The target is a bacterial Ig domain-containing protein from the Parcubacteria group.

Target sequence: MPFFRAALIALLTLAGSYTLFETHAVLVGPELVIDSPQNGTTTADGFVAVTGHVARVVAFSIDGKTILPDKNGSFSETLVLPRGGSILTLRAADRFGHTVTKSRTIFAR

Starting nanobody, numbered sequentially along the chain: EVQLVESGGGLVQAGGSLRLFCAASGFTVSDYSTAWLRQAPGKRREWVALIRTDGGINYADSVKDRFTISRDNAKNTVSLQMNSLKPEDTAIYFCARVESRFFDLWGQGTQVTVSS

This is the structural model for those sequences.
């Protein structure tokens, strides 16, 4: 097979593989996993560690503030809550506009 | 310009005392909760003390009864009195302002070294 024909076949194979990969990414959507806090957690000192990971996201926020995960998709943020009940809302979006939203109710004593 | 500047760090013998100061500029310190945090070499940054806008105070268990946080509204400062210091208190100490549940403003940090 001539070098030019081999190069063209390689290019088409890479383009096909990219297309299949992108189709899978659209169907799976973004991932948001919250390791802490658990819903209904009570904190005695008002500090809460918000930890977990995301996958397939271009935007991630906690209570509307943009958060940058590390290279592995992990996040770890320490928040200071007012006394009483609070709802934390975590939102992640993929590059196709799909979103996942998860909430946690926290009580600060 | 809005900023926090820590001072008062240094070298002290175990059992000794040290007072840290956090001077706020460009904003009124009593309008925000202020925290002291510390980071020892090779360790994650950990919170130490918090003073809330309403004057409510919290301490980490490791420093309770040894450290005292206070706010001086006239001087626009927050301070941390550290007594009965231990070598494990050795760290860079930061003050931080809380805005809408997040630390949004940090000082540069001041080194505290406690020798045996």
């Amino acid at each position: 097979m001539p070098f030019f024909r081999a190069a063209l076949i390689a290019l088409l194979t890479l383009a096909g593989s990219y297309t299949l990969f992108e189709t899978h990414a659209v169907l799976v959507g973004p991932e948001l996993v919250i390791d802490s806090p658990q819903n209904g957690t009570t904190t005695a000192d008002g500090f809460v560690a918000v930890t977990g990971h995301v996958a397939r996201v271009v935007a991630f926020s906690i209570d509307g503030k943009t958060i940058l995960p590390d290279k592995n998709g992990s996040f770890s943020e320490t928040l200071v809550l007012p006394r009483g009940g609070s709802i934390l809302t975590l939102r992640a979006a993929d590059r196709f506009g799909h979103t996942v939203t998860k909430s946690r109710t926290i009580f600060a004593r | 310009e809005v900023q926090l500047v820590e001072s008062g760090g240094g070298l002290v013998q175990a059992g000794g005392s040290l007072r840290l100061f956090c001077a706020a500029s460009g904003f009124t310190v009593s309008d925000y909760s202020t925290a002291w945090l510390r980071q020892a070499p090779g360790k994650r940054r950990e919170w130490v003390a918090l003073i809330r806008t309403d004057g409510g105070i919290n301490y980490a268990d490791s420093v309770k009864d040894r450290f005292t946080i206070s706010r001086d509204n006239a001087k626009n400062t927050v301070s941390l009195q550290m007594n009965s210091l231990k070598p494990e208190d050795t760290a860079i100490y930061f003050c931080a302002r809380v805005e809408s549940r997040f630390f949004d403003l940090w000082g540069q940090g001041t080194q505290v070294t406690v020798s045996s």

All structures and binding outcomes here are computed predictions, not measurements.

The first step changes the binder's Phe102 to Ser in CDR3, where the ring rests against the target's Ile62, Lys65 and Leu79. Predicted binding is much weaker, so the starting design remains the parent. Serine only grazes Lys65 and Leu79, and the binder's neighbouring Arg101 loses its contact with Leu79. A small polar group probably cannot cover this largely hydrophobic patch.

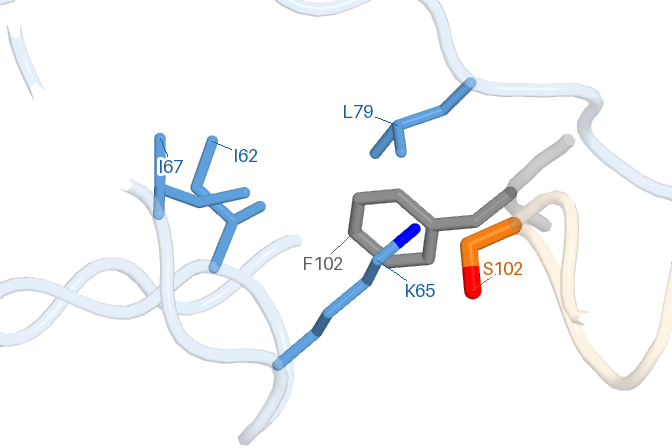
Phe102 to Ser, with the old side chain in gray, the new one in orange and target residues Ile62, Lys65, Ile67 and Leu79 in blue. Dashes in these pictures mark polar contacts in a single prediction; the text follows the consensus of the predictions, so the two can differ.

Next come Asp31 to Ser, Arg52 to Tyr and Ile57 to Thr. Asp31 has no steady partner; in CDR2, Arg52 hydrogen bonds to the target's Leu81 backbone near the like-charged Arg83, which Ile57 brushes. The modelled interaction gets much weaker. Yet Tyr52 keeps the bond and lies against Pro82 and Arg83, the Thr57 backbone bonds to Arg83, and binder Asn58 bonds to the target's Asp45 backbone. These contacts do not explain the loss.

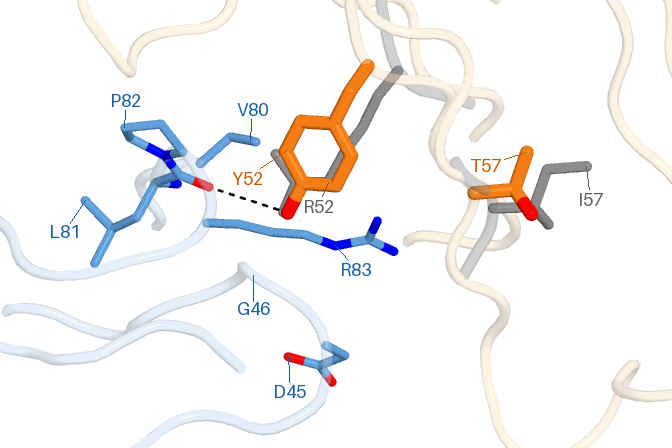
Arg52 to Tyr and Ile57 to Thr, with target Asp45, Leu81, Pro82 and Arg83.

Arg52 to Asn, Asp54 to Lys and Val98 to Asn replace, respectively, the bond to target Leu81, a faint touch on Arg83 and a hydrophobic contact with Val80. The combination is predicted to be very harmful, and the nanobody can no longer be placed reliably. A shorter reach at 52, positive charge near Arg83 and a polar group against Val80 could each contribute.

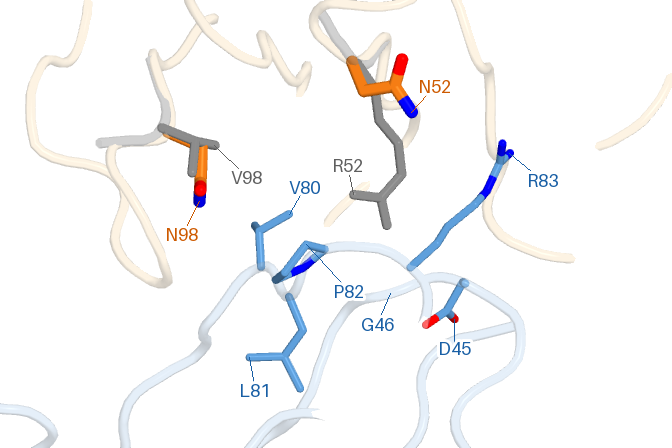
Arg52 to Asn and Val98 to Asn, laid onto the parent's pose, with target Val80, Leu81 and Arg83.

Arg101 to Lys is made alone. This CDR3 arginine forms a salt bridge with target Asp63, lies along Leu79, Leu81 and Leu88, and bonds to the Ile87 backbone, while its main chain pairs with that of Val80. Predicted binding is stronger, and the variant becomes the parent. Lysine gives up the Ile87 bond, keeps the rest and adds Pro82, while binder Asp54 gains a salt bridge to target Arg83. A slimmer tip may sit more easily among the leucines.

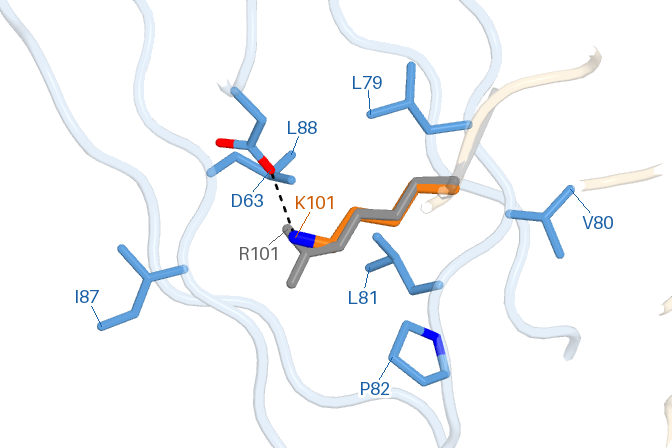
Arg101 to Lys, with target Asp63, Val80, Pro82, Ile87 and Leu88.

On the Lys101 parent, Leu50 to Ile joins Arg52 to Lys and Phe102 to Tyr. Leu50 sits against target Phe47 and Val80, Arg52 bonds to Leu81 and now leans on Arg83, and Phe102 covers the Ile62 patch. The modelled interaction becomes far weaker, with no dependable binding pose. All three substitutions are conservative, which suggests a tight fit at one or more of these sites.

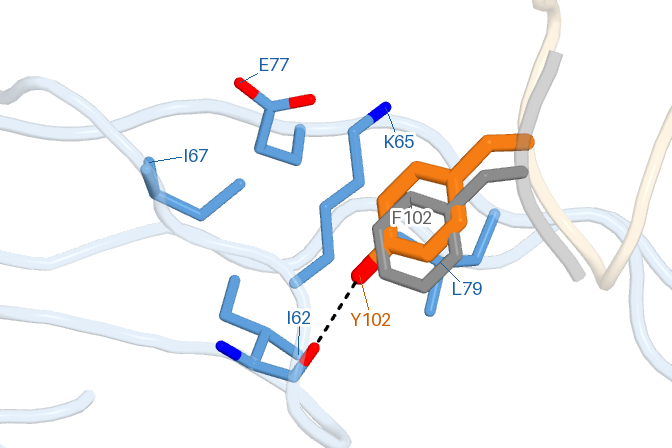
Phe102 to Tyr, with target Ile62, Lys65, Glu77 and Leu79.

Leu50 to Val shortens the CDR2 side chain that spans target Phe47 and Val80. This is predicted to be harmful. Valine keeps Phe47 but loses Val80, and binder Arg52 leaves target Arg83 and gains a bond to the Asp45 backbone. Leucine's length seems necessary to reach both hydrophobic partners.

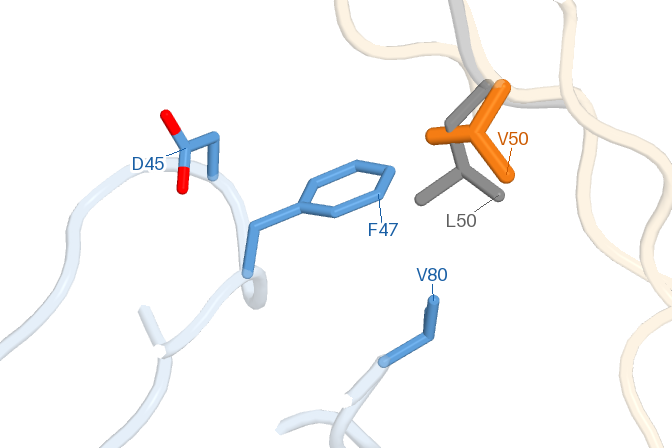
Leu50 to Val, with target Asp45, Phe47 and Val80.

The next step combines Arg52 to Lys, Phe102 to Arg and Phe103 to Gln, altering the partner of target Leu81 and Arg83 along with the rings on the Ile62 patch and Val80. Predicted binding is far weaker, and no trustworthy complex emerges. Making both rings polar plausibly strips away much of the hydrophobic contact, though Lys52 may share the blame.

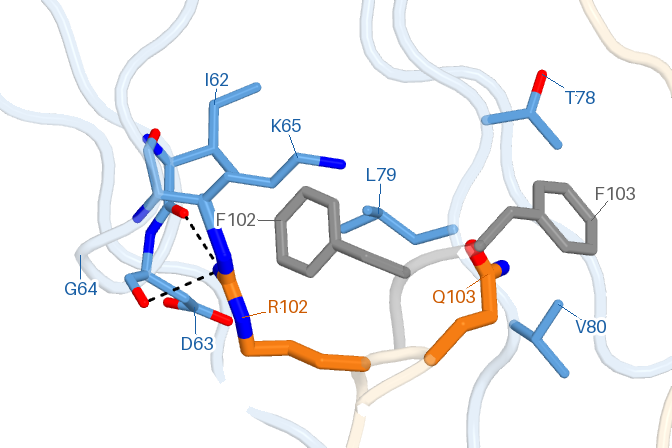
Phe102 to Arg and Phe103 to Gln, with target Ile62, Lys65, Leu79 and Val80.

Asn58 to His, at a residue resting on target Asp45, comes with Phe102 to Leu and Phe103 to Leu, at the same two rings. Together they are predicted to be very harmful. His58 still meets Asp45, but Leu102 loses Ile62, and Leu103 only skims target Thr78 and Val80. Hydrophobicity alone may be insufficient without the reach and flat face of a ring.

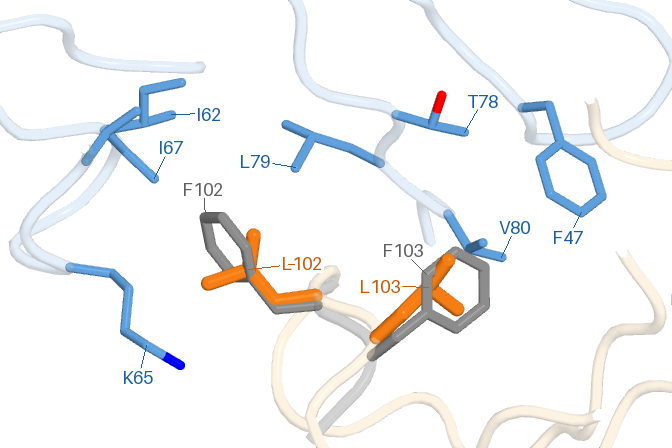
Phe102 to Leu and Phe103 to Leu, with target Ile62, Thr78, Leu79 and Val80.

Leu50 to Thr, Asp54 to Trp and Phe102 to Gln change the contact with target Phe47 and Val80, the salt bridge to Arg83 and the cover over Ile62. The modelled interaction gets much weaker, and the pose is uncertain. Polar groups at two hydrophobic sites are a likely cause, but the bulky tryptophan cannot be judged separately.

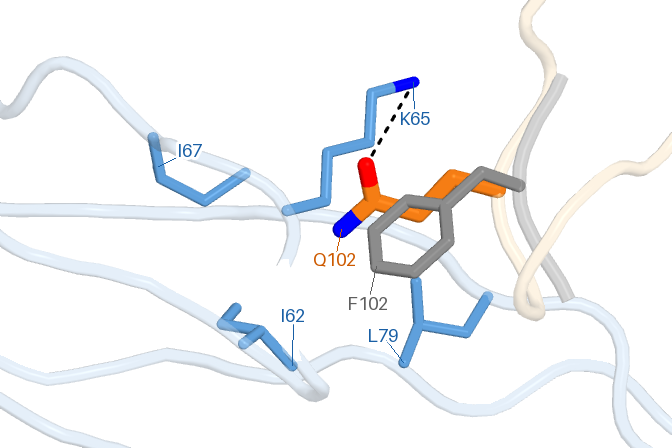
Phe102 to Gln, with target Ile62, Lys65, Ile67 and Leu79.

Leu50 to Thr then appears by itself, opposite target Phe47 and Val80. Predicted binding is much weaker. Threonine loses Phe47 and hardly reaches Val80, and binder Arg52 comes off target Arg83. Since threonine is about the size of valine yet fares worse, polarity probably adds to the cost of shortening this side chain.

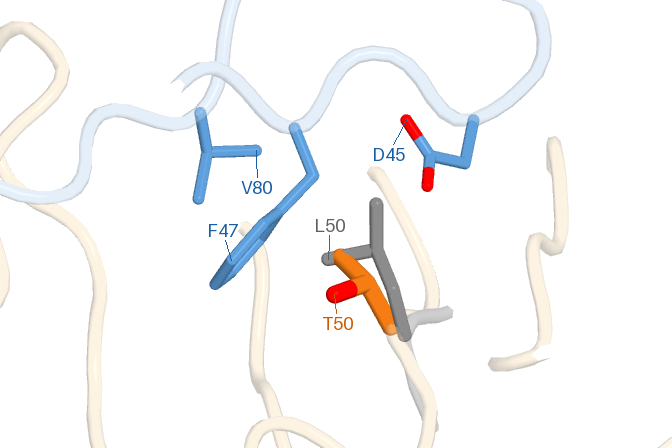
Leu50 to Thr, with target Asp45, Phe47 and Val80.

Ala35 to Tyr is combined with Leu50 to Val and Asp54 to Glu. Ala35, in CDR1, just reaches target Phe47, Leu50 contacts that ring and Val80, and Asp54 pairs with Arg83. The set is predicted to be very harmful, leaving no reliable pose. Val50 is already unfavorable alone, and a tyrosine in an alanine's space may add crowding.

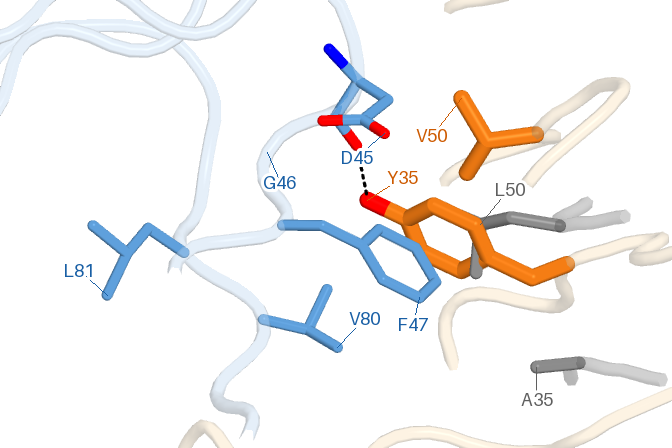
Ala35 to Tyr and Leu50 to Val, with target Asp45, Phe47 and Val80.

Arg52 to Leu, Lys101 to Ser and Phe102 to Tyr involve the bond to target Leu81, the chain running past the leucines to Asp63, and the ring on Ile62. The modelled interaction is far weaker, and the binder finds no convincing placement. Leucine has no side-chain hydrogen bond donor and serine offers little surface, so there are several plausible causes.

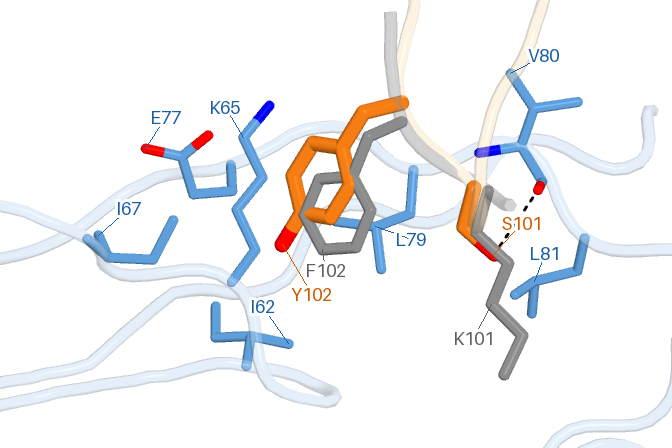
Lys101 to Ser and Phe102 to Tyr, with target Ile62, Lys65, Leu79 and Leu81.

Gly56 to Leu, Asn58 to Arg and Lys101 to Ile follow. Gly56 has no steady contact, Asn58 rests on target Asp45, and Lys101 bridges to Asp63 while lying along the leucines and Pro82. The combination is predicted to be helpful, and all three substitutions pass into the parent. Leu56 now meets target Arg83; Arg58 keeps Asp45 and bonds to the Ala44 backbone, despite approaching Arg83's positive charge. Ile101 touches Asp63, Val80 and Leu81 and preserves the main-chain bond to Val80. The salt bridges from binder positions 54 and 101 both disappear, so the new contacts apparently outweigh them, though no single substitution can take the credit.

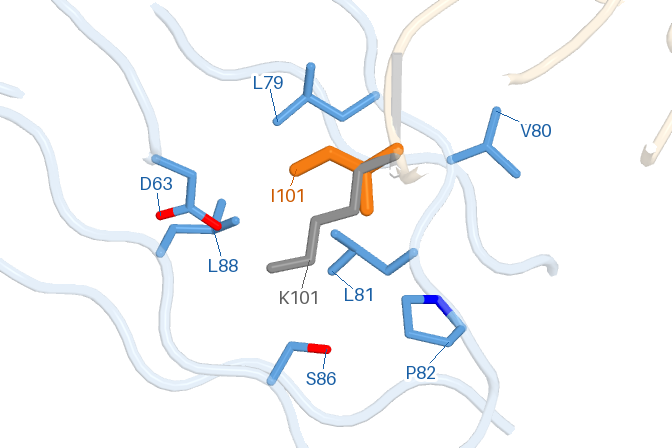
Lys101 to Ile, with target Asp63, Val80, Leu81 and Leu88.

In this parent, Arg52 to Tyr is made alone, at the residue that bonds to the target's Leu81 backbone. Predicted binding is weaker. Tyrosine keeps that bond, binder Asp54 regains its salt bridge to target Arg83, and binder Arg58 no longer sits close to that charge. These changes look favorable, so the contacts leave the preference for arginine unexplained.

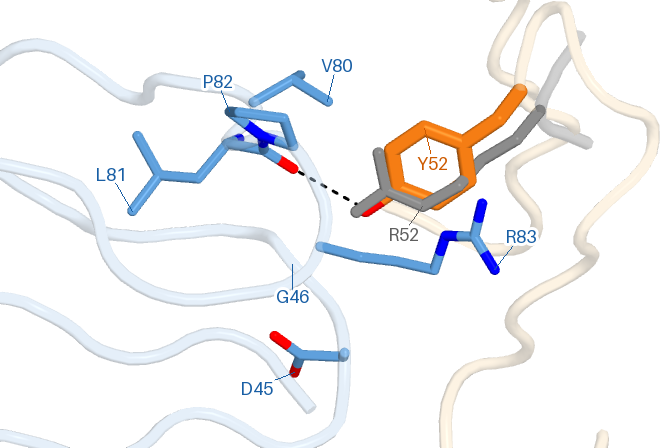
Arg52 to Tyr, with target Asp45, Leu81, Pro82 and Arg83.

Leu56 to Ile moves the branch point of the side chain lying against target Arg83. It is predicted to be harmless but brings no gain, so the parent keeps leucine. Isoleucine makes the same contact, suggesting that exact shape matters little here.

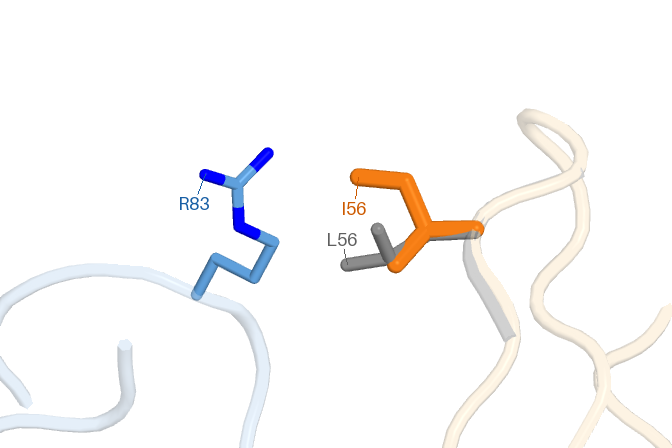
Leu56 to Ile, with target Arg83.

Leu50 to Ile, Arg58 to Trp and Phe102 to Tyr act on the partners of target Phe47 and Val80, of Ala44 and Asp45, and of the Ile62 patch. The modelled interaction gets much weaker, with no credible pose. Every variant carrying Tyr102 behaves this way, so its hydroxyl may be poorly accommodated, but each also carries other substitutions that could be responsible.

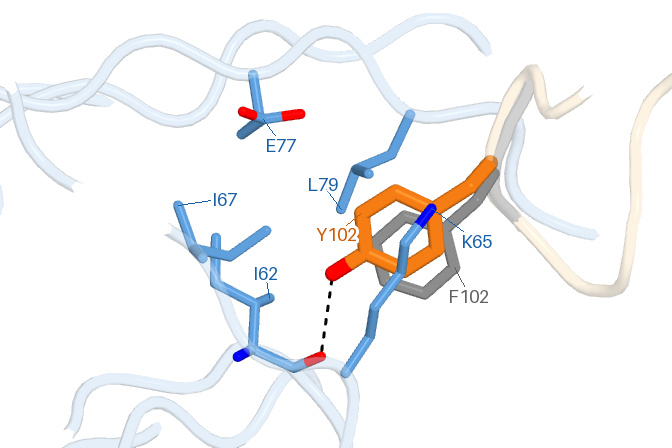
Phe102 to Tyr, with target Ile62, Lys65, Ile67 and Leu79.

Arg52 to Phe returns to the hydrogen bond with the target's Leu81 backbone. This substitution is predicted to be very harmful. The ring cannot donate that bond and only brushes Val80, Leu81 and Pro82. Tyrosine, which differs by a hydroxyl and keeps the bond, costs less in the same parent, so a donor here probably matters.

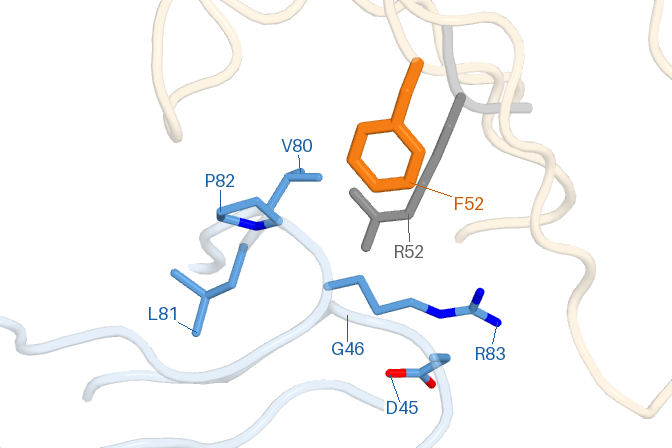
Arg52 to Phe, with target Val80, Leu81, Pro82 and Arg83.

Ile101 to Met puts a longer, unbranched chain where isoleucine touches target Asp63, Val80 and Leu81. Predicted binding is essentially unchanged, and Ile101 stays. Methionine retains those contacts and the main-chain bond and adds Pro82 and Leu88, while binder Asp54 again pairs with target Arg83. The cost of ordering a flexible chain may offset the extra contact.

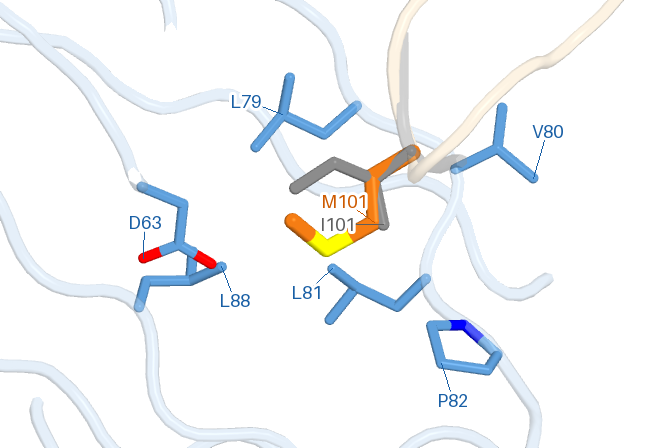
Ile101 to Met, with target Asp63, Val80, Leu81, Pro82 and Leu88.

Leu56 to Gly, Arg58 to Gly and Ile101 to Arg replace the residues touching target Arg83, Ala44 and Asp45, and the surface around Asp63 and Leu81. The modelled interaction gets weaker. Gly56 scarcely meets Arg83 and Gly58 has no steady partner, although Arg101 recovers its Asp63 salt bridge and Ile87 bond. Binder Asp54 pairs with Arg83, and binder Arg52 is again near that like charge. The restored salt bridges seem not to repay the lost CDR2 contacts, and the glycines may also loosen the loop.

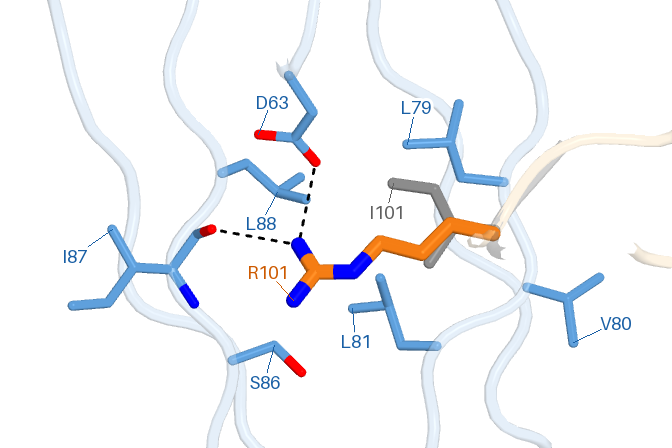
Ile101 to Arg, with target Asp63, Leu79, Val80, Leu81 and Ile87.

The best design overall carries Gly56 to Leu, Asn58 to Arg and Arg101 to Ile, the last reached by way of lysine. Its predicted binding is stronger than that of the starting nanobody, and its interface is modelled with confidence.

Final sequence: EVQLVESGGGLVQAGGSLRLFCAASGFTVSDYSTAWLRQAPGKRREWVALIRTDGLIRYADSVKDRFTISRDNAKNTVSLQMNSLKPEDTAIYFCARVESIFFDLWGQGTQVTVSS

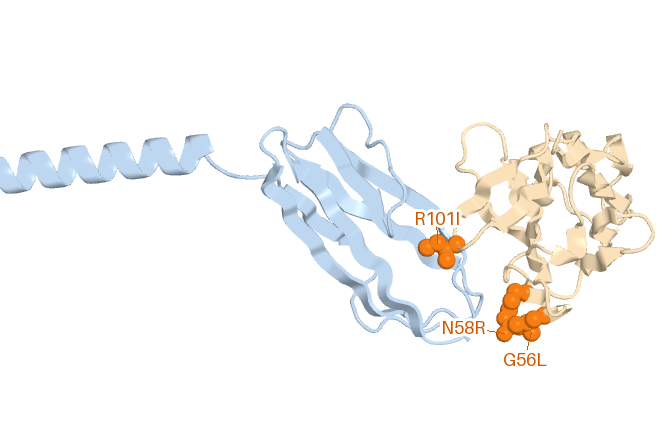
The final complex, with the target in pale blue, the binder in pale orange and the side chains that differ from the start as orange spheres.

The predictions favor a binder that covers the target's Phe47 and Val80 with hydrophobic side chains, supplied here by Trp47, Leu50, Val98 and Phe103, and that lays Phe102 across the target's Ile62, Lys65 and Leu79. Single substitutions support leucine at 50 and phenylalanine at 102; the case for the others rests on contacts or combined changes. Hydrogen bonds to the target's backbone accompany this core: one to Leu81 from position 52, where arginine does best, and one to Val80 from the main chain of 101.

There is more freedom in the side chain at 101, where lysine improves on arginine and isoleucine and methionine do about equally well. Leucine or isoleucine at 56 against target Arg83, with arginine at 58 beside Ala44 and Asp45, is favored in combination with Ile101. The things to avoid are short or polar residues at 50, a small polar residue at 102, aromatic rings at 52, and changing several core positions at once. Salt bridges to the target's Asp63 and Arg83 appear dispensable, and gaining them does not by itself mean stronger predicted binding.